User: The target is the bacterial molybdopterin-guanine dinucleotide biosynthesis protein A, and the binder is a nanobody, with both chains numbered sequentially from their first residue.
Target sequence: MDRDVVDVTRTGEYRLRLKFQDGTVGELDFAGFLSFSGVFAPLKDPAEFAKVRVDPELGTVVWPNGADLDPYVLYSRVTGAPLPGQA
Starting nanobody, the first template: QVQLQESGGGLVQAGGSLRLSCAASGNISSIYAAGWYRQAPGKERELVAGITRYGRTKYADSVKGRFTISRDNAKNTVYLQMNSLKPEDTAVYYCAVNDNYLAMFSGEFDYWGQGTQVTVSS

Computed backbone of the complex, before any changes:
Amino acid sequence: MDRDVVDVTRTGEYRLRLKFQDGTVGELDFAGFLSFSGVFAPLKDPAEFAKVRVDPELGTVVWPNGADLDPYVLYSRVTGAPLPGQA
Amino acid sequence: QVQLQESGGGLVQAGGSLRLSCAASGNISSIYAAGWYRQAPGKERELVAGITRYGRTKYADSVKGRFTISRDNAKNTVYLQMNSLKPEDTAVYYCAVNDNYLAMFSGEFDYWGQGTQVTVSS
Repeated sequence: MDRDVVDVTRTGEYRLRLKFQDGTVGELDFAGFLSFSGVFAPLKDPAEFAKVRVDPELGTVVWPNGADLDPYVLYSRVTGAPLPGQA
Repeated sequence: QVQLQESGGGLVQAGGSLRLSCAASGNISSIYAAGWYRQAPGKERELVAGITRYGRTKYADSVKGRFTISRDNAKNTVYLQMNSLKPEDTAVYYCAVNDNYLAMFSGEFDYWGQGTQVTVSS
């Protein structure tokens, strides 16, 4: 619930605009953010990356292959805020 | 190297409760997600519940409302409270963890416990 992603819009080949439940909005270029390995490997294809959606139950972005991203990580990248409890 | 030790399994009558524990040791500072899986004879192993470092949880539909996953990061321990147990919950339960900070529940689990038997009699 805290840091839920509530909206996603594609703004470039690997760029997404994210809106969080607290009203924060930001864009990320996922080409520089994701390594495109493991579950993320198919997303290197821009057509597959474009299929992103918000899953309201999980409170984050998901892709059809089941790939998901931690909303705390996304929020940290958008805002520069540190992750909770990270050393 | 992360080592996982499950405990709390056993025999219980239908309608009863059990609490599973999974104590992690070794190089544990990198644990991000933890989960409980189960495997019944002749069935594929399934995710029962998962929890992230930041408290997000996910449950299999068959256990929602009956099972609760939790974690104590100070003790590096993950718990599964199992209430209203049914014979269909009989399985070996495995604890698993990963260190994948990017994925929430879609990351592979790199470290697994040896499992603990849960048997629910009717």
Every structure and outcome here is computed, not measured, so the predicted effects on binding may be mistaken. The first variant combines Tyr54Phe in CDR2 with Met104Val and Ser106Asp in CDR3. How does it do?

Model: It is predicted to be strongly deleterious, and the template stays. In the template, Tyr54 lies against the target's Asp70, Tyr72, Leu83 and Pro84, Met104 covers Leu58 and Pro71, and Ser106 hydrogen-bonds to Asp68 through both side chain and backbone. The model finds no reliable placement for the variant. A likely contributor is Ser106Asp, which sets a negative charge beside the target's own Asp68, but the three mutations can't be separated.

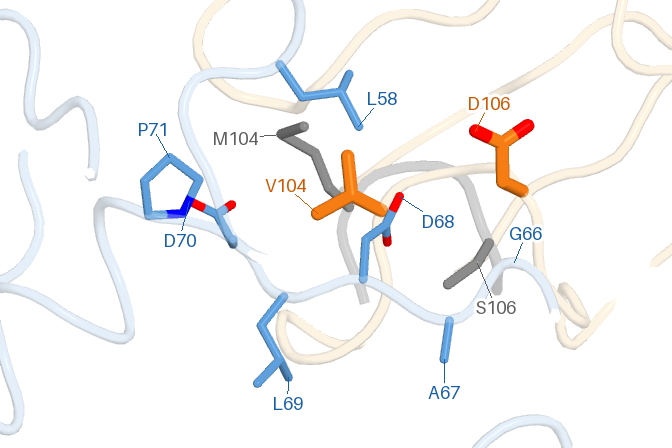
Met104Val and Ser106Asp near target residues Leu58, Asp68 and Pro71, with old side chains gray, new ones orange and the target's residues blue. The close-ups each come from a single predicted structure, whose polar contacts are dashed; only those that persist from model to model count as bonds in the text.

User: What about Tyr54Arg, Leu102Tyr and Ala103Lys, again on the starting template?

Model: This variant is a poorer predicted binder, so the template is kept. Leu102 sits on the target's Phe33 and Phe40 and pairs backbone to backbone with Asp70, while Ala103 also touches Phe40. No dependable pose emerges for the replacements. Lys103 probably suits its spot badly, since it brings a charge to greasy Phe40, though the other two mutations may matter as much.

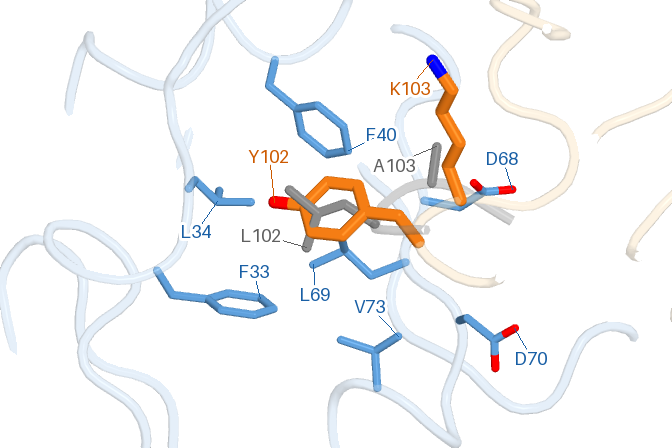
Leu102Tyr and Ala103Lys beside target residues Phe33, Phe40 and Asp70.

User: Next come Arg56His in CDR2, Ala103Thr and Ser106Arg. What happens?

Model: Binding is expected to be hurt badly, and the template doesn't change. Arg56 forms a salt bridge with the target's Asp4, and its side chain hydrogen-bonds to the backbone of Asp2 and Leu58. Ser106 is a small residue tucked against Val39 and Ala67. The variant's interface can't be modelled with confidence. Arginine's bulk at 106 is a plausible problem, but the prediction doesn't show which mutation does the damage.

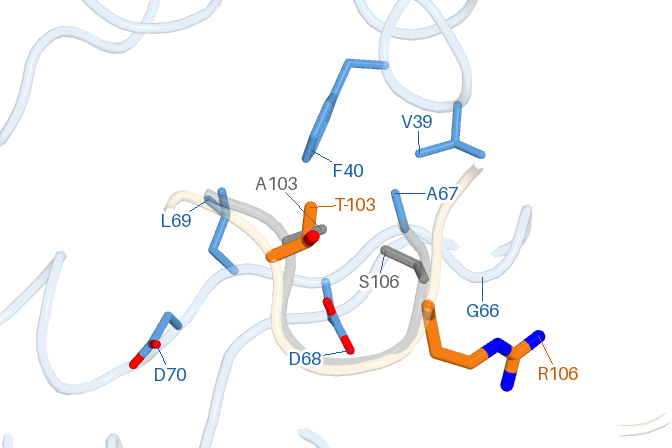
Ser106Arg and Ala103Thr near target residues Val39, Phe40, Ala67 and Asp68.

User: Now Tyr32His in CDR1, Arg56Lys, and Tyr101Pro in CDR3?

Model: This one is predicted to be beneficial and becomes the template. His32 keeps the hydrogen bond to the target's Asp70 that Tyr32 made. Lys56 keeps the salt bridge with Asp4 and now rests on Tyr72, giving up Arg56's hydrogen bonds to the target's backbone. Pro101, like Tyr101, is only marginally in contact. The positive charge facing Asp4 is preserved, which may be why Arg56Lys is tolerated; the source of the gain is unclear.

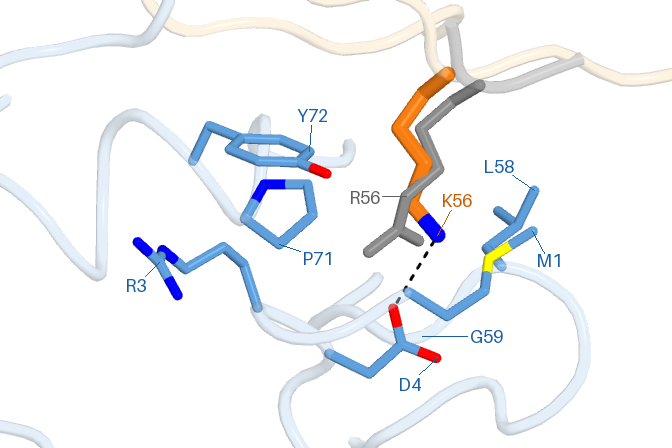
Arg56Lys near target residues Asp4, Leu58 and Tyr72.

User: On that new template, how do Tyr54Trp, Leu102Ser and Ser106Arg fare together?

Model: Much worse: the variant is predicted to be strongly deleterious and is dropped. Leu102 now packs on the target's Phe33 and Leu34, and Ser106 still holds Asp68. With all three replaced, the modelled interface becomes uncertain. Ser102 is smaller and more polar than leucine, so it probably covers Phe33 less well. Arg106 again replaces a small side chain with a large charged one, and Trp54 can't be judged alone.

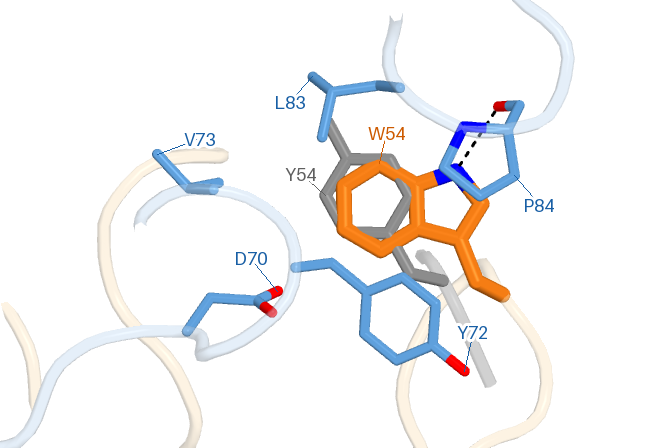
Tyr54Trp near target residues Asp70, Tyr72, Leu83 and Pro84.

User: What do Ser30Ile and Ala33Thr in CDR1 do, combined with Ala103Thr?

Model: They are expected to help as a set, and the template now carries all three. Positions 30 and 33 have no steady contact with the target before or after. Thr103 stays on Phe40, as Ala103 did. Nearby, Met104 gains contact with the target's Thr60, and Phe105 with Leu58. These added contacts fit the improvement, but they don't reveal which mutation is responsible.

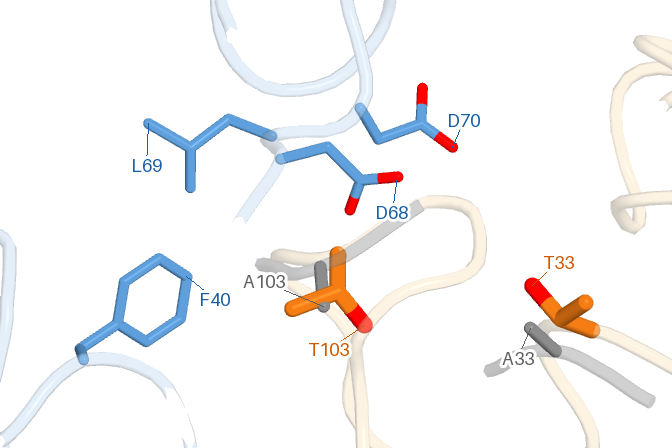
Ala103Thr and Ala33Thr, with target residues Phe40, Asp68, Leu69 and Asp70.

User: Thr52Arg, in CDR2, is tried alone. Does a positive charge near the target's Asp70 pay off?

Model: No, it is a poorer predicted binder, and Thr52 stays. Thr52 only grazes Asp70, whereas Arg52 forms a salt bridge with it. Yet His32 loses its hydrogen bond to that same Asp70, and Lys56 leaves Tyr72, while Met104 gains Leu58. The new charge pair may simply displace contacts that were already working.

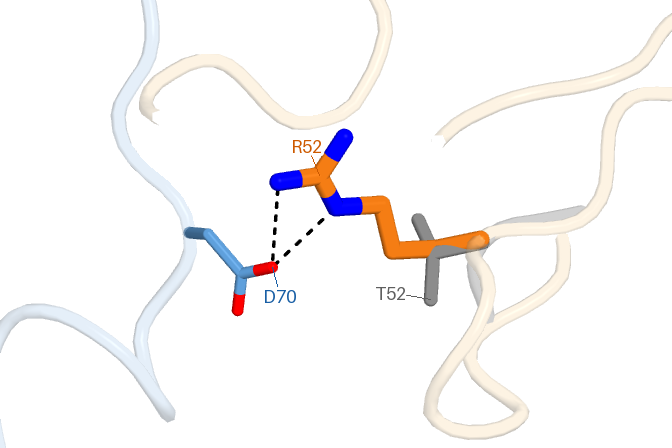
Thr52Arg beside the target's Asp70.

User: And Lys58Ser in CDR2, with Leu102Lys and Ser106Tyr?

Model: The variant is predicted to be strongly deleterious, leaving the template as it was. Lys58 lies along the target's Leu58, Leu102 covers Phe33, and Ser106 fits against Val39, Ala67 and Asp68. None of the replacements gets a trustworthy position. Tyr106 is far larger than serine and Lys102 puts a charge by Phe33; either could plausibly hurt, but their effects are not isolated.

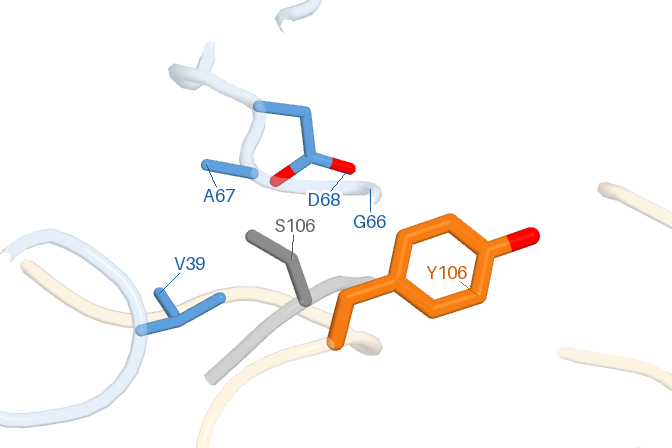
Ser106Tyr laid onto the earlier design's pose, near target residues Val39, Gly66, Ala67 and Asp68.

User: Would smaller polar changes be gentler: Leu102Asn with Ser106Asn?

Model: They are not; this variant is a much poorer predicted binder, and the template is unchanged. Here the pose is clear. Asn102 still touches the target's Phe33 and keeps the backbone pairing with Asp70. Asn106 keeps its own backbone hydrogen bond to Asp68, but its side chain turns to the backbone of Gly66, losing Ser106's side-chain bonds to Asp68 and its packing on Val39 and Ala67. That loss probably contributes, alongside a polar group at 102.

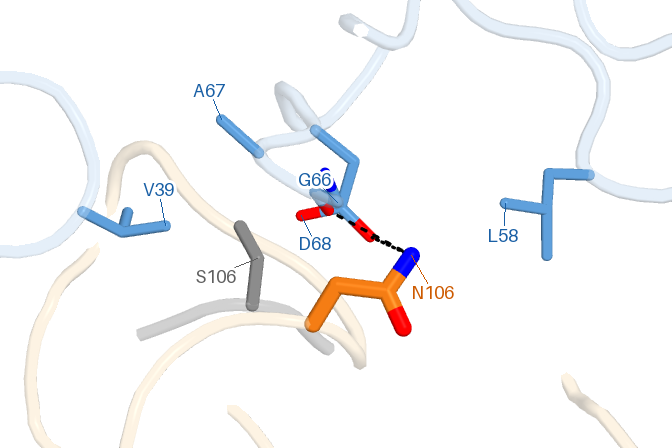
Ser106Asn near target residues Val39, Gly66, Ala67 and Asp68.

User: What if Ile30Thr, Asn100Asp and Met104Arg are combined?

Model: Binding is expected to suffer greatly, so the template remains. Ile30 and Asn100 have no steady contact with the target. Met104 does: it packs on Thr60, Asp68, Asp70 and Pro71, and its backbone hydrogen-bonds to Asp68. The variant has no well-defined modelled interface. Swapping nonpolar Met104 for a charged residue is a reasonable suspect, but this trial can't prove it.

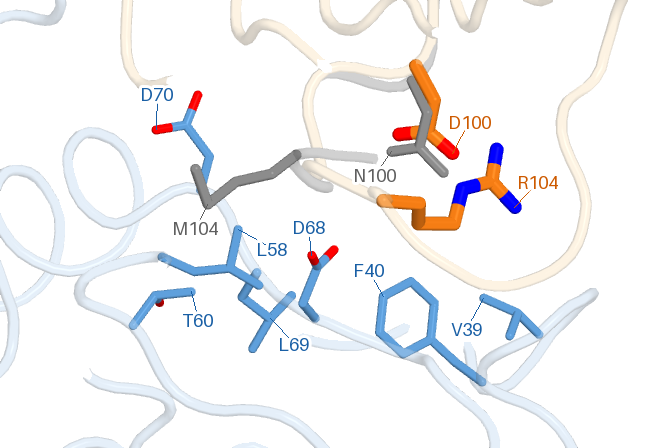
Met104Arg and Asn100Asp, with target residues Thr60, Asp68 and Asp70 among those drawn.

User: Thr52Val, Thr103Ile and Phe105Leu make the next variant. What is the prediction?

Model: Strongly deleterious, and the template holds. Thr103 sits on the target's Phe40, while Phe105 packs on Leu58 and hydrogen-bonds to Asp68 through its backbone. All three replacements are nonpolar, yet the model can't place them securely. Leu105 lacks phenylalanine's aromatic ring, which may weaken the cover over Leu58, but the contacts alone don't explain so large a drop.

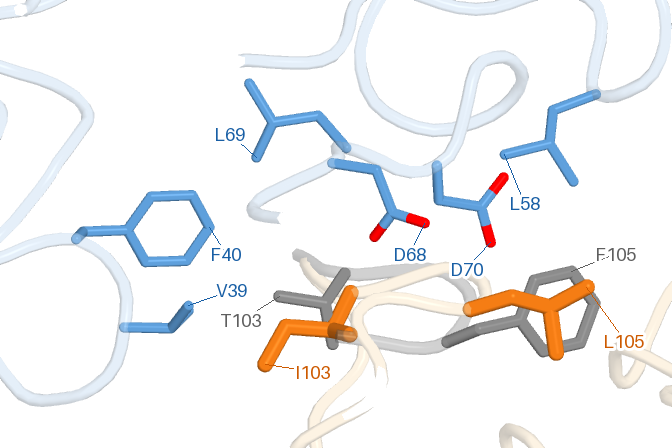
Thr103Ile and Phe105Leu near target residues Phe40, Leu58 and Asp68.

User: Now Met104Arg by itself?

Model: On its own it is still a much poorer predicted binder, and Met104 is retained. This single mutation is enough to cost the model its confident pose. Arginine might have been expected to enjoy the target's Asp68 and Asp70, but it gives up methionine's nonpolar side chain, which probably suits the surface at Thr60 and Pro71 better.

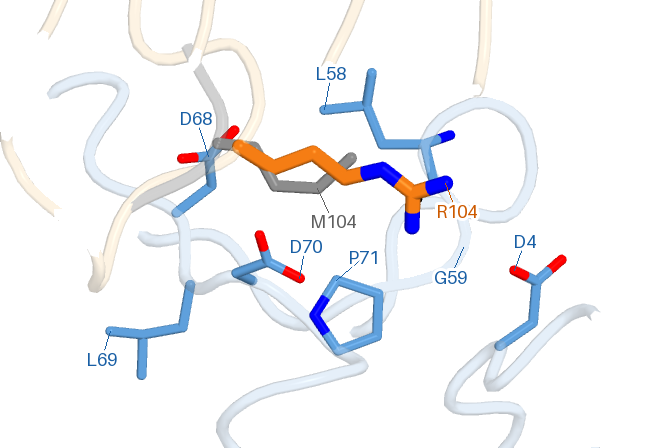
Met104Arg near target residues Leu58, Asp68, Asp70 and Pro71.

User: How about His32Lys, Thr103Arg and Met104His?

Model: This is predicted to be strongly deleterious, and the template is kept. His32 hydrogen-bonds to the target's Asp70, Thr103 touches Phe40, and Met104 holds its central patch. No reliable arrangement replaces them. Arg103 brings a charge to Phe40 and His104 is more polar than methionine, so both are plausible liabilities, but the blame can't be divided.

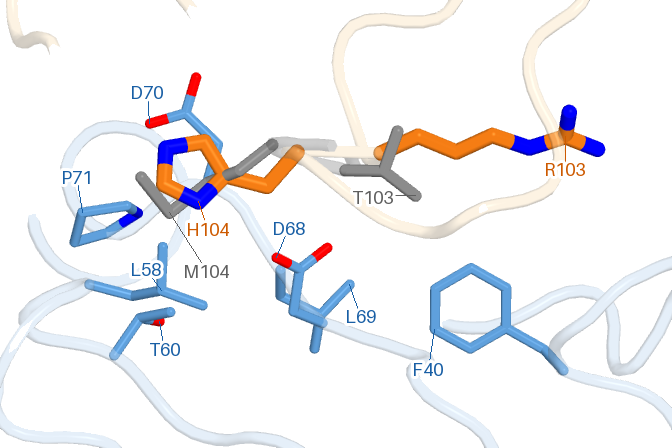
Met104His and Thr103Arg near target residues Phe40, Thr60, Asp68 and Pro71.

User: Asn98Lys lies at the start of CDR3. What does it do alone?

Model: It is predicted to be beneficial, so Lys98 joins the template. Neither Asn98 nor Lys98 steadily touches the target. Elsewhere, Leu102 gains contact with Leu69 while Lys56 loses Tyr72. The benefit may be indirect, but these mixed changes don't explain it.

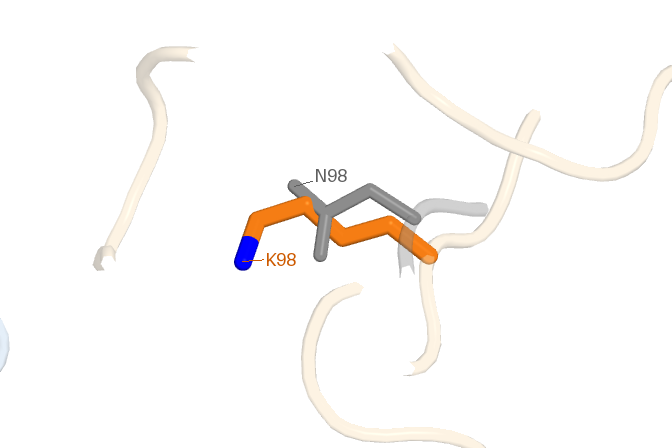
Asn98Lys, with no target residue close enough to be drawn.

User: And Ala34Met, in CDR1, alone?

Model: It is a poorer predicted binder, and Ala34 stays in the template. Neither side chain has a steady contact with the target, and no other contact change is seen. The larger side chain may disturb the nanobody itself, but the interface doesn't show why.

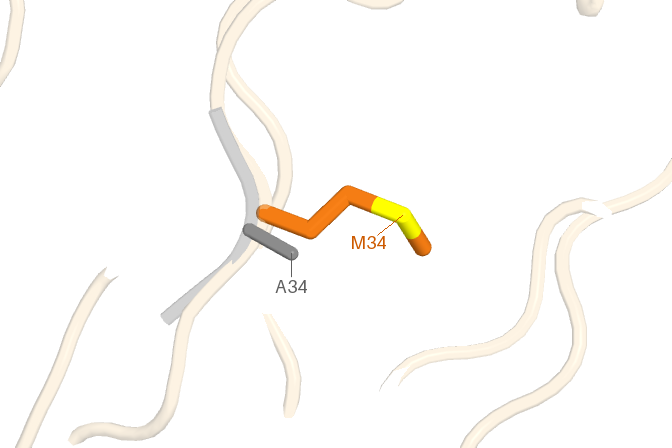
Ala34Met, away from any drawn target residue.

User: Does pairing Ala34Met with Asp99Leu in CDR3 change that?

Model: Yes, the pair is expected to help, and both mutations enter the template. Neither residue touches the target steadily, but Arg53's side chain gains a hydrogen bond to the backbone of Pro84, and Met104 regains Leu58. Since Ala34Met alone is predicted to hurt, Asp99Leu appears to make the difference in its presence. Its effect without Met34 is unknown.

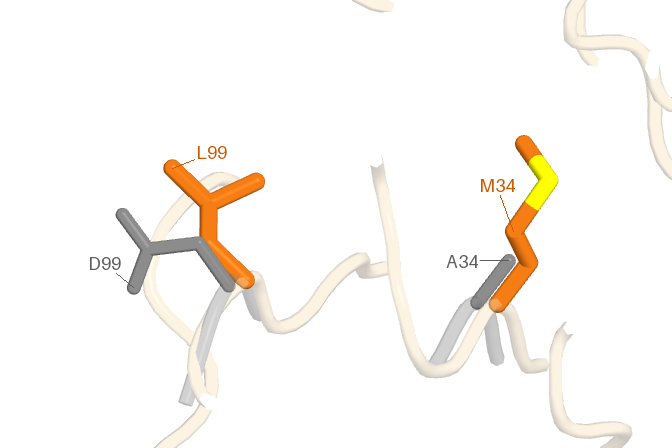
Ala34Met and Asp99Leu, with no target residue near enough to be drawn.

User: Finally, Pro101Ile, Leu102Val and Gly107Leu, all in CDR3?

Model: The variant is predicted to be strongly deleterious, so the template stands. Val102 keeps Phe33 and the backbone pairing with Asp70 but loses Leu69, as expected for a shorter side chain. Met104 also loses Leu58, and Ser106 loses Val39 and its backbone hydrogen bond to Asp68. Ile101 and Leu107 keep only the slight contacts their predecessors had. The three effects remain entangled.

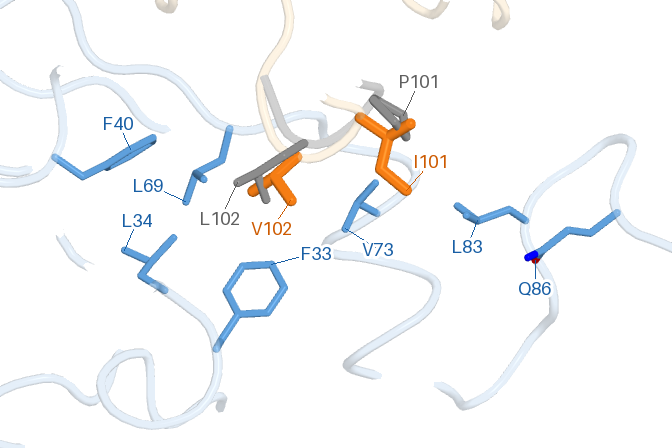
Leu102Val and Pro101Ile near target residues Phe33, Leu69, Val73 and Leu83.

User: Which design is the overall best, and what does this target want from a binder?

Model: The best is the template carrying Ala34Met and Asp99Leu, a far better predicted binder than the starting nanobody.
Final sequence: QVQLQESGGGLVQAGGSLRLSCAASGNISIIHTMGWYRQAPGKERELVAGITRYGKTKYADSVKGRFTISRDNAKNTVYLQMNSLKPEDTAVYYCAVKLNPLTMFSGEFDYWGQGTQVTVSS

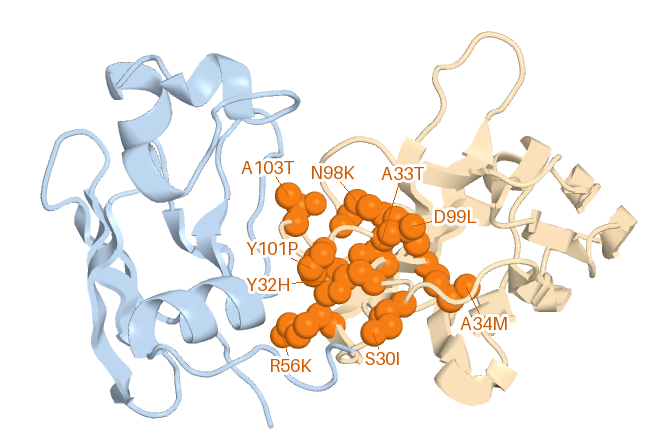
The whole final complex, with the target pale blue, the nanobody pale orange and the side chains that differ from the start as orange spheres.

The predictions favor a CDR3 centred on Leu102, Met104, Phe105 and Ser106. Position 102 wants a leucine-sized nonpolar side chain for the target's Phe33 and Leu69; every replacement tried fares worse, though always in company. Position 104 favors methionine, and Met104Arg is the clearest single warning. Position 106 favors small serine, which bonds to Asp68 and fits by Val39 and Ala67; avoid larger or charged residues there. Phe105 is worth keeping over Leu58, on thinner evidence.

At 103, threonine is compatible with Phe40, while variants with lysine, arginine or isoleucine do worse. In CDR2, keep Tyr54 near Tyr72 and Pro84, and a positive charge at 56 for Asp4. His32 serves Asp70, and adding Arg52 to compete for it is predicted to hurt. Lys58 on Leu58 and Lys64, paired with Glu57, complete the edge; Lys64 is never varied. Finally, residues away from the target matter too: Asn98Lys is predicted to help alone, and Asp99Leu alongside Met34, for reasons the contacts leave open.